Q: The target is a bacterial HicB family protein: MLVKAEAYYDGKFWCARGIGADFFTQGRTLDELLRNAKEAAGLHFAGSRPRGKALTLLLLSETEVPRGKTAAG

The starting binder is this nanobody: EVQLLESGGGEVQPGGSLRLSCAASGFTISDYRMSWYRQAPGKQREWVSTIVYDGRIHYAESVKGRFTISRDNAKNTLYLQMSSLRAEDTAVYYCAALGYEDDSSPPHTYWGQGTLVTVKP

Predicted complex (target, then binder):
């Protein structure tokens, strides 16, 4: 079963909000966020998860790529 | 010491309104992720609403448009304005703050004692 979440940094913590599922969590680092999001998703679906179905988490994050220096010569 | 104290629960008719308060001490609420959760008898705890560090606000789909989370930083207090209440909103409502006890620990959720909201059928 695929579970989606939006991830973003709020200035202090990484945050994850479920897409199509009502859960929210956070972490100090992206690795911590991923662990917490797996736990939150698992808890959210504990009563509705079909037996033997794995949960797969898709964590989506939109982040700006900084401009690099341009070599001019 | 972190403490969260909820108030404002009570009995209300369907379609009615209540305002929940969560007075915080031991930390500054604007520096933390602040949330409301609820738990109906015999059901798992469910997330209701969150305001994050930079002020972004999120709601569970079941309450969007009916509930409003806010905070008053001068009073160090979190609020949940509930309107258009339905029987399925009956639950104990908990205030929660995400924090850390030290740099080496995972984050901890600090919970209040809860305040009961009963929407009469």
């Amino acid at each position: 079963m695929l579970v989606k979440a939006e991830a973003y940094y709020d200035g202090k913590f990484w945050c994850a909000r479920g897409i199509g599922a009502d859960f929210f969590t956070q972490g100090r680092t992206l690795d911590e966020l991923l662990r917490n999001a797996k736990e939150a998703a698992g808890l959210h679906f504990a009563g509705s998860r079909p037996r033997g179905k794995a949960l797969t988490l898709l964590l989506l994050s939109e982040t700006e790529v900084p401009r690099g220096k341009t070599a001019a010569g | 010491e972190v403490q969260l104290l909820e108030s404002g629960g009570g009995e209300v008719q369907p379609g009615g309104s209540l305002r929940l308060s969560c007075a915080a001490s031991g930390f500054t609420i604007s520096d933390y992720r602040m949330s409301w959760y609820r738990q109906a008898p015999g059901k798992q705890r469910e997330w209701v609403s969150t305001i994050v560090y930079d002020g972004r606000i999120h709601y569970a789909e079941s309450v969007k448009g009916r509930f409003t989370i806010s905070r008053d930083n001068a009073k160090n207090t979190l609020y949940l304005q509930m309107s258009s209440l339905r029987a399925e909103d009956t639950a104990v409502y908990y205030c929660a703050a995400l924090g850390y006890e030290d740099d080496s620990s995972p984050p901890h959720t600090y919970w209040g004692q809860g305040t009961l909201v009963t929407v009469k059928p």

A: All structures and binding outcomes here are computed predictions, not measurements.

Q: The first trial is S104L, in the binder's CDR3. What happens?

A: The starting design has no reliable pose, so Ser104 has no known contacts. Predicted binding is about the same with leucine, and the pose stays uncertain. The start remains the incumbent, the best design so far.

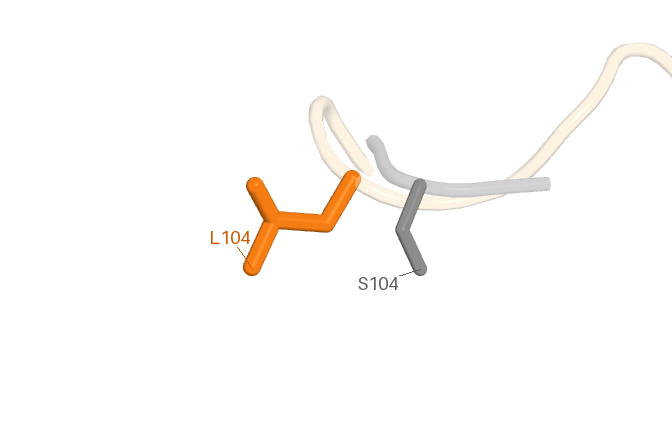
S104L, with the old binder laid onto the new pose, the old side chain gray and the new orange; target residues, blue elsewhere, are too distant to draw. In every panel, a dashed line is a polar contact in that particular model; the text follows the consensus of the predictions, so the two can differ.

Q: What about V52I/Y100L, in CDR2 and CDR3?

A: Neither Val52 nor Tyr100 has an assignable partner. Predicted binding is weaker, and the pair is dropped. Without a trustworthy pose, the effects of enlarging one side chain and removing the other's ring remain unexplained.

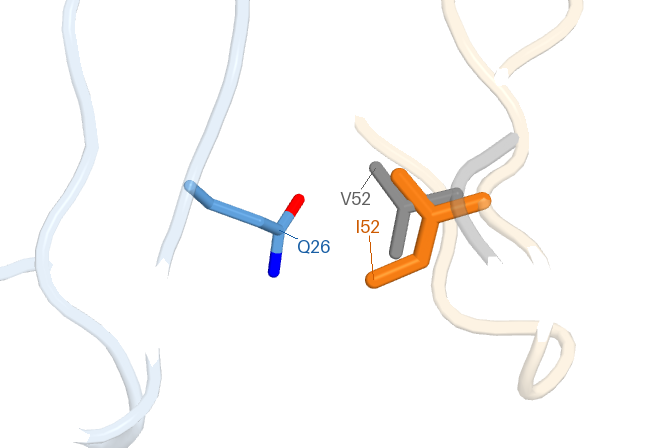
V52I with target Gln26, the old binder laid onto the new pose.

Q: And R56Y, in CDR2?

A: What Arg56 touches is also unknown. Trading its positive charge for an aromatic ring weakens predicted binding, with no dependable contacts to say why.

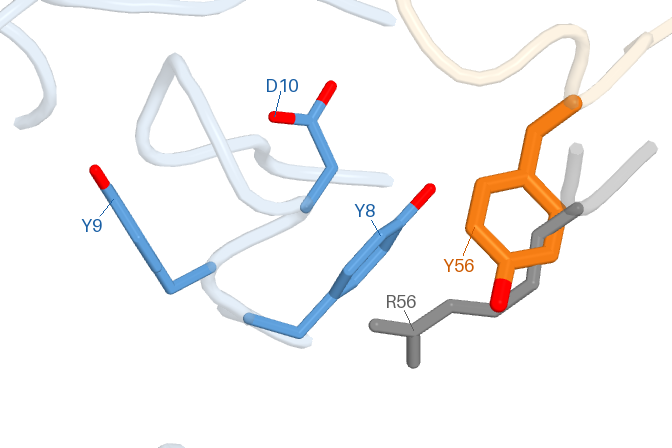
R56Y with target Tyr8, Tyr9 and Asp10.

Q: How does H58F fare, further along CDR2?

A: His58 cannot be placed against the target either. Predicted binding comes out weaker. Phenylalanine lacks histidine's hydrogen-bonding nitrogens, which may matter, but the pose is too uncertain to tell.

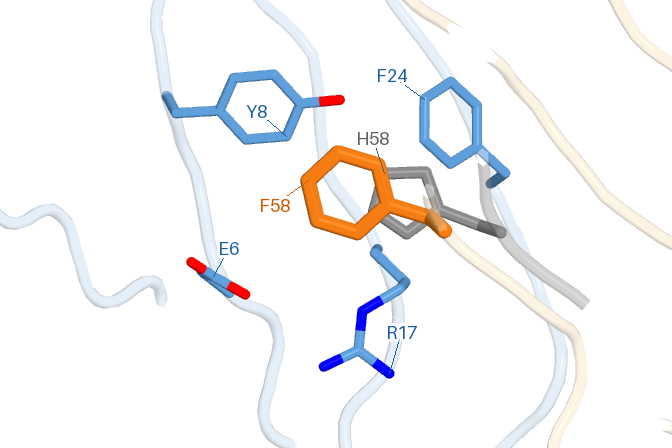
H58F with target Glu6, Tyr8, Arg17 and Phe24.

Q: What does V52T do?

A: Val52, its contacts unresolved, gives way to a polar residue of similar shape. Predicted binding is essentially unchanged and no clear pose emerges, so valine stays.

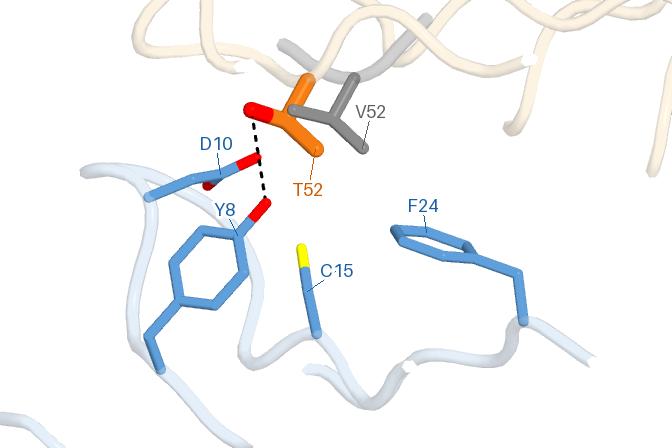
V52T with target Tyr8, Asp10, Cys15 and Phe24.

Q: And the trial of V52N/D102I?

A: Neither Val52 nor CDR3's Asp102 has defined contacts. Making the first polar and the second hydrophobic gives weaker predicted binding. The placement is still unreliable, and neither substitution can be singled out.

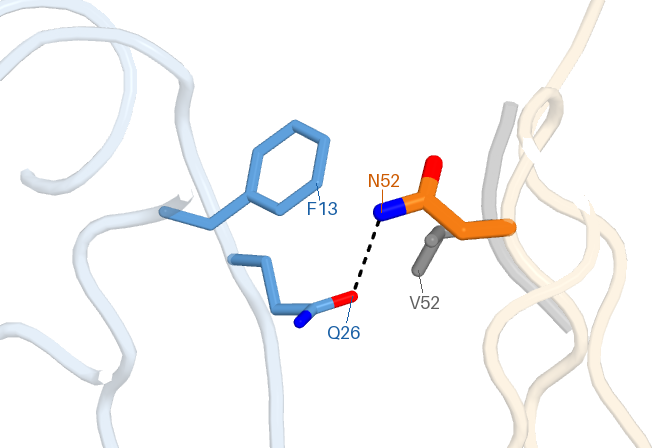
V52N with target Phe13 and Gln26, the old binder laid onto the new pose.

Q: What about R33N, in CDR1?

A: Arg33 has no established partner. Predicted binding is stronger, and this design becomes the incumbent. A credible pose appears, with Asn33 resting against target Gln26 and hydrogen bonding to it. A short, neutral amide plausibly fits where a long, charged arginine obstructs docking.

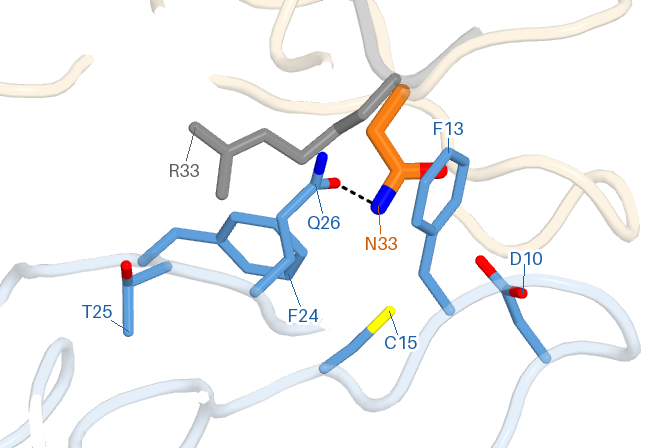
R33N with target Asp10, Phe13, Cys15, Phe24, Thr25 and Gln26.

Q: With Asn33 in place, what does Y100A do?

A: The binder's Tyr100 lies against target Phe13 and Arg28. With alanine, predicted binding is far weaker, and the pose becomes uncertain again. A methyl group probably cannot replace a broad ring against those aromatic and cationic neighbours.

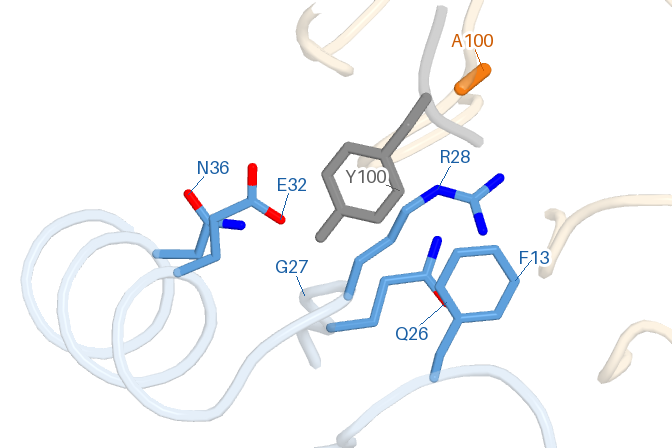
Y100A with target Phe13, Gln26, Gly27, Arg28, Glu32 and Asn36.

Q: And L98Y, also in CDR3?

A: Leu98 touches target Phe24 and Gln26, and its backbone hydrogen bonds to the latter. Predicted binding is much weaker, so leucine stays. The larger ring may be hard to accommodate in this design, though there is no reliable pose to confirm that.

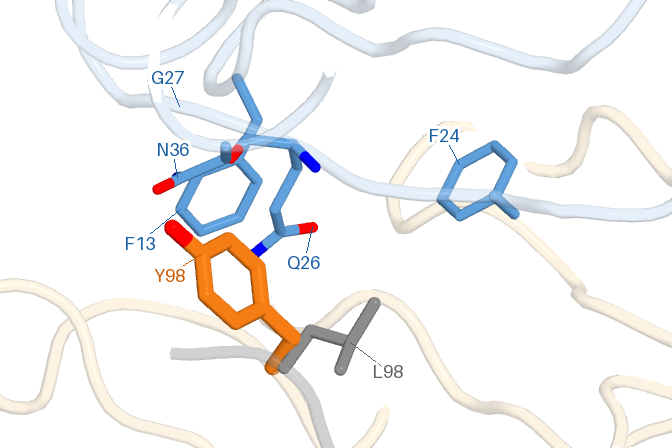
L98Y laid onto the earlier design's pose, with target Phe13, Phe24, Gln26, Gly27 and Asn36.

Q: How does H58E/D103E fare?

A: His58 hydrogen bonds to target Tyr8 and sits against Tyr8, Arg17 and Phe24, all on target strands. Asp103, in CDR3, only grazes target Arg28. The pair strengthens predicted binding, and both substitutions join the incumbent.

Glu58 keeps the hydrogen bond and the contacts with target Arg17 and Phe24, and adds a salt bridge to that arginine, despite the like charge of target Glu6 nearby. Glu103 makes no consistent contact. The salt bridge is the likelier cause, but this trial cannot separate the two changes.

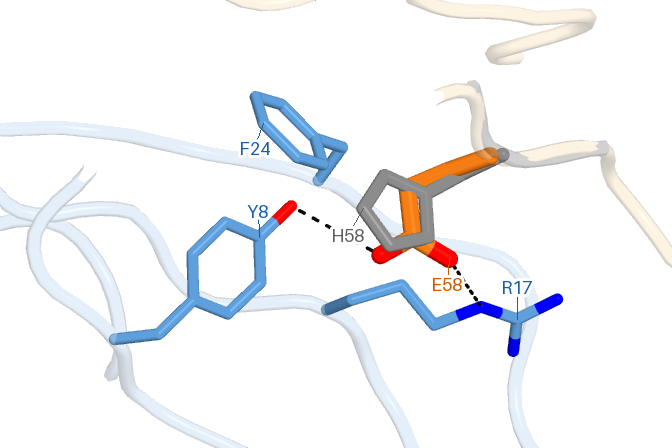
H58E with target Tyr8, Arg17 and Phe24.

Q: What about Y53E/R56E, both in CDR2?

A: Tyr53 covers the target loop of Asp10, Gly11 and Lys12, with a backbone hydrogen bond to Asp10. Arg56 forms a salt bridge with target Glu6 and leans on target Tyr8. Predicted binding is far weaker, and no clear pose survives. Both new carboxylates would sit near acidic target residues, so repulsion is a reasonable guess, alongside lost packing.

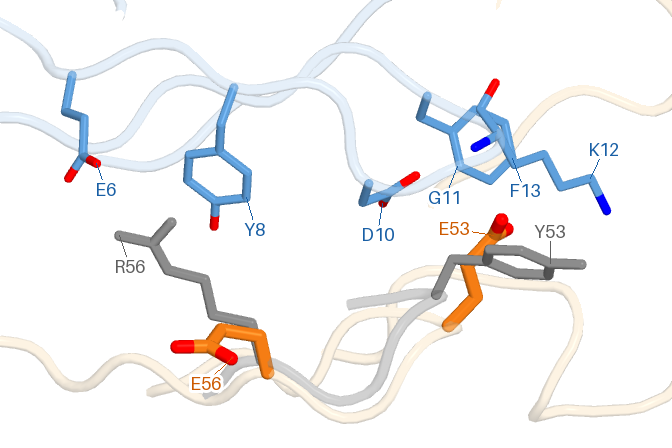
Y53E/R56E laid onto the earlier design's pose, with target Glu6, Tyr8, Asp10, Gly11, Lys12 and Phe13.

Q: What happens with E58F?

A: Glu58 has its hydrogen bond to target Tyr8 and salt bridge to target Arg17. Phenylalanine makes predicted binding much weaker and leaves the pose in doubt. It can form neither interaction, and it also loses to histidine in the starting design, suggesting that this position needs a polar group.

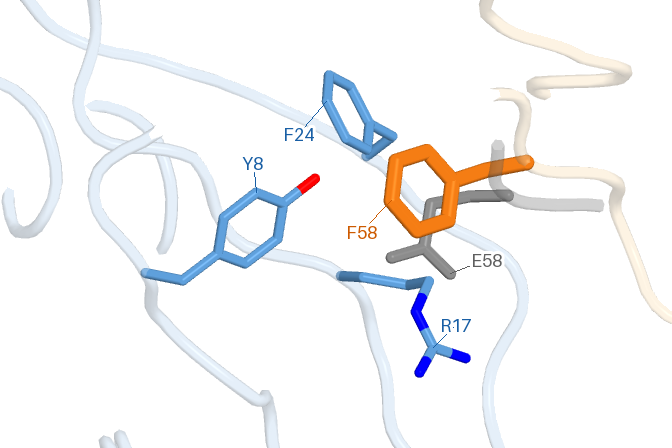
E58F with target Tyr8, Arg17 and Phe24.

Q: And L98F?

A: In this incumbent, Leu98 rests on target Gln26. Predicted binding is far weaker with phenylalanine. The binder can no longer be placed with confidence, so contacts do not explain the loss.

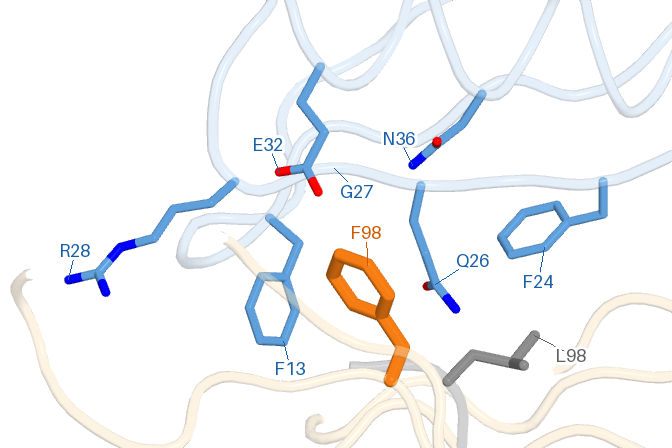
L98F with target Phe13, Phe24, Gln26, Gly27, Arg28, Glu32 and Asn36.

Q: What does E58H do, restoring histidine while Glu103 stays?

A: Glu58 engages target Tyr8, Arg17 and Phe24. The reversal gives weaker predicted binding. His58 still hydrogen bonds to target Tyr8 and touches both target rings, but loses Arg17. Elsewhere, binder Val52 gains contact with target Tyr8, while binder Tyr100 leaves target Arg28. This isolates a benefit from Glu58, most likely its salt bridge.

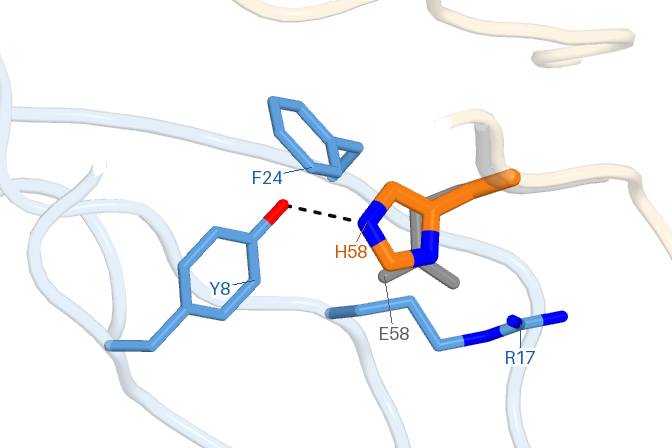
E58H with target Tyr8, Arg17 and Phe24.

Q: How about Y53E alone?

A: Tyr53 lies along target Asp10, Gly11 and Lys12. Predicted binding is much weaker, with no dependable pose. Glutamate probably sacrifices the ring's packing while bringing negative charge toward target Asp10. Since this substitution alone causes a large loss, the earlier pair says little about R56E.

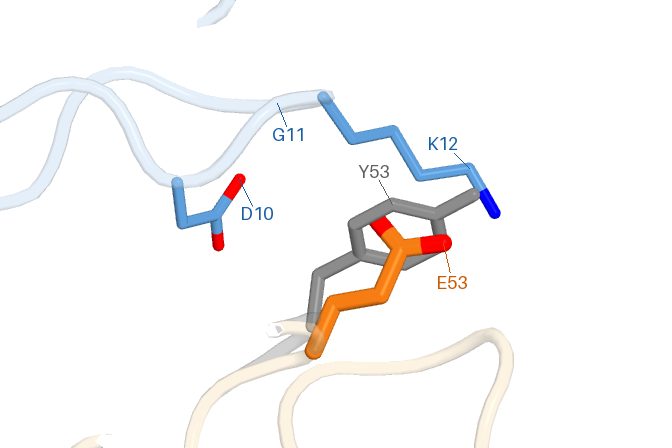
Y53E with target Asp10, Gly11 and Lys12.

Q: And Y100L alone?

A: Tyr100 contacts target Phe13 and Arg28, and here also hydrogen bonds to that arginine's backbone. Leucine leaves predicted binding far weaker and the pose unresolved. Together with the alanine result, this suggests that hydrophobicity is insufficient, and that the ring, its hydroxyl or both matter.

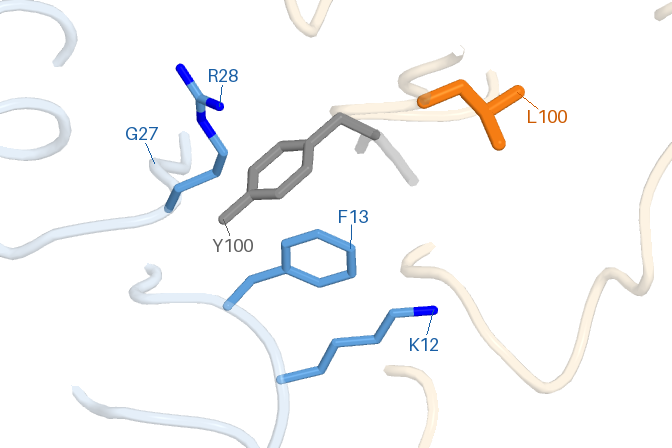
Y100L laid onto the earlier design's pose, with target Lys12, Phe13, Gly27 and Arg28.

Q: What does L98Y do in the present incumbent?

A: Leu98 touches only target Gln26. This time predicted binding is stronger, and the substitution is kept. Tyr98 retains that contact and reaches target Phe13, while binder Tyr100 gains contact with target Lys12.

The only sequence difference from the earlier L98Y trial is H58E/D103E, which may seat the binder in a way that admits tyrosine. Phenylalanine fares badly in this same background, so the hydroxyl seems important, although the contacts reveal no hydrogen bond to explain why.

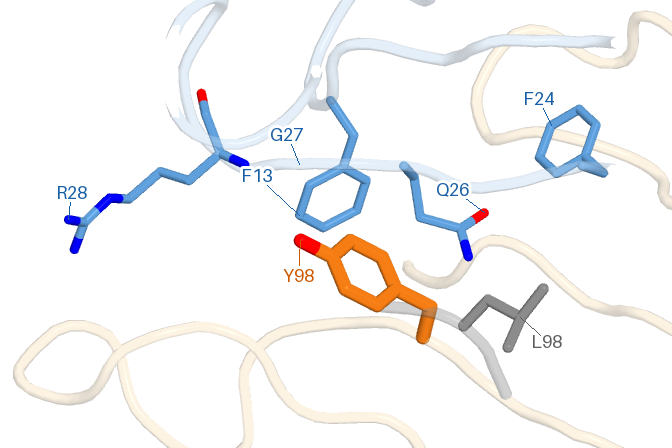
L98Y with target Phe13, Phe24, Gln26, Gly27 and Arg28.

Q: What about V52I/Y98L?

A: Val52 nestles against target Asp10, Cys15 and Phe24, and Tyr98 against target Phe13 and Gln26. Predicted binding is far weaker, so the incumbent stands.

Ile52 loses target Cys15, and Leu98 loses target Phe13. Binder Asp54 gives up its packing and backbone hydrogen bond with target Asp10, although binder Tyr53 gains a hydrogen bond to that residue's backbone and binder Glu58 is no longer near target Glu6. Isoleucine's extra bulk may shift CDR2, but removing Tyr98 probably costs something too.

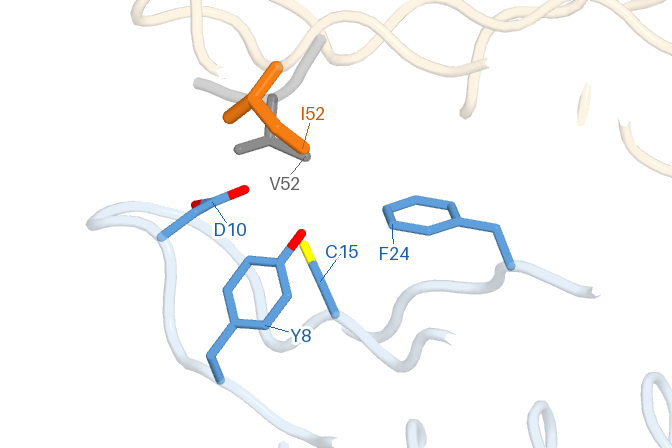
V52I with target Tyr8, Asp10, Cys15 and Phe24.

Q: Which design is best overall?

A: The one carrying R33N/H58E/L98Y/D103E, which has a confidently modelled interface and far stronger predicted binding than the start. Its sequence is: EVQLLESGGGEVQPGGSLRLSCAASGFTISDYNMSWYRQAPGKQREWVSTIVYDGRIEYAESVKGRFTISRDNAKNTLYLQMSSLRAEDTAVYYCAAYGYEDESSPPHTYWGQGTLVTVKP

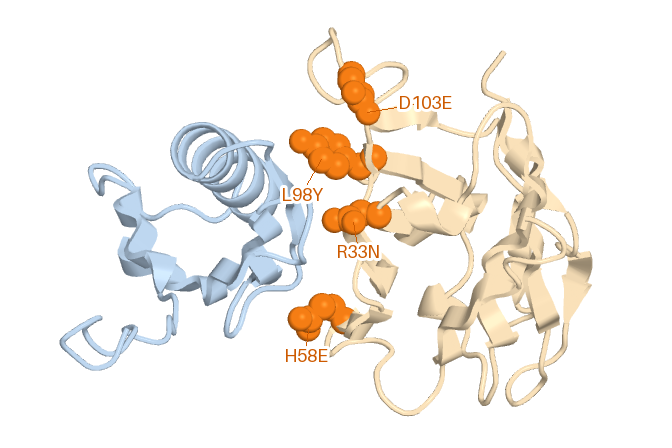
The final complex, with the target pale blue, the binder pale orange and the side chains that differ from the start as orange spheres.

Q: What does this target want from a binder?

A: In CDR1, the predictions favor asparagine over arginine at position 33. In the final model, this short polar side chain hydrogen bonds to target Asp10 rather than Gln26.

In CDR2, they favor Glu58 facing target Arg17 and Tyr8, Tyr53 across the target's Asp10 loop, and Arg56 paired with target Glu6. Position 52 seems to suit a compact residue such as valine, though isoleucine and asparagine appear only alongside other substitutions.

In CDR3, they favor tyrosines at 98 and 100, around target Phe13, Gln26 and Arg28, with Tyr98 helping only once H58E/D103E is present. Glu103 has no demonstrated role of its own. The framework adds untested contacts, including binder Trp47 against target Arg17, Asp22, Phe23 and Phe24, and a salt bridge from binder Glu61 to target Arg17.

The predictions argue against glutamate at binder position 53, phenylalanine at 58 or 98, and alanine or leucine at 100.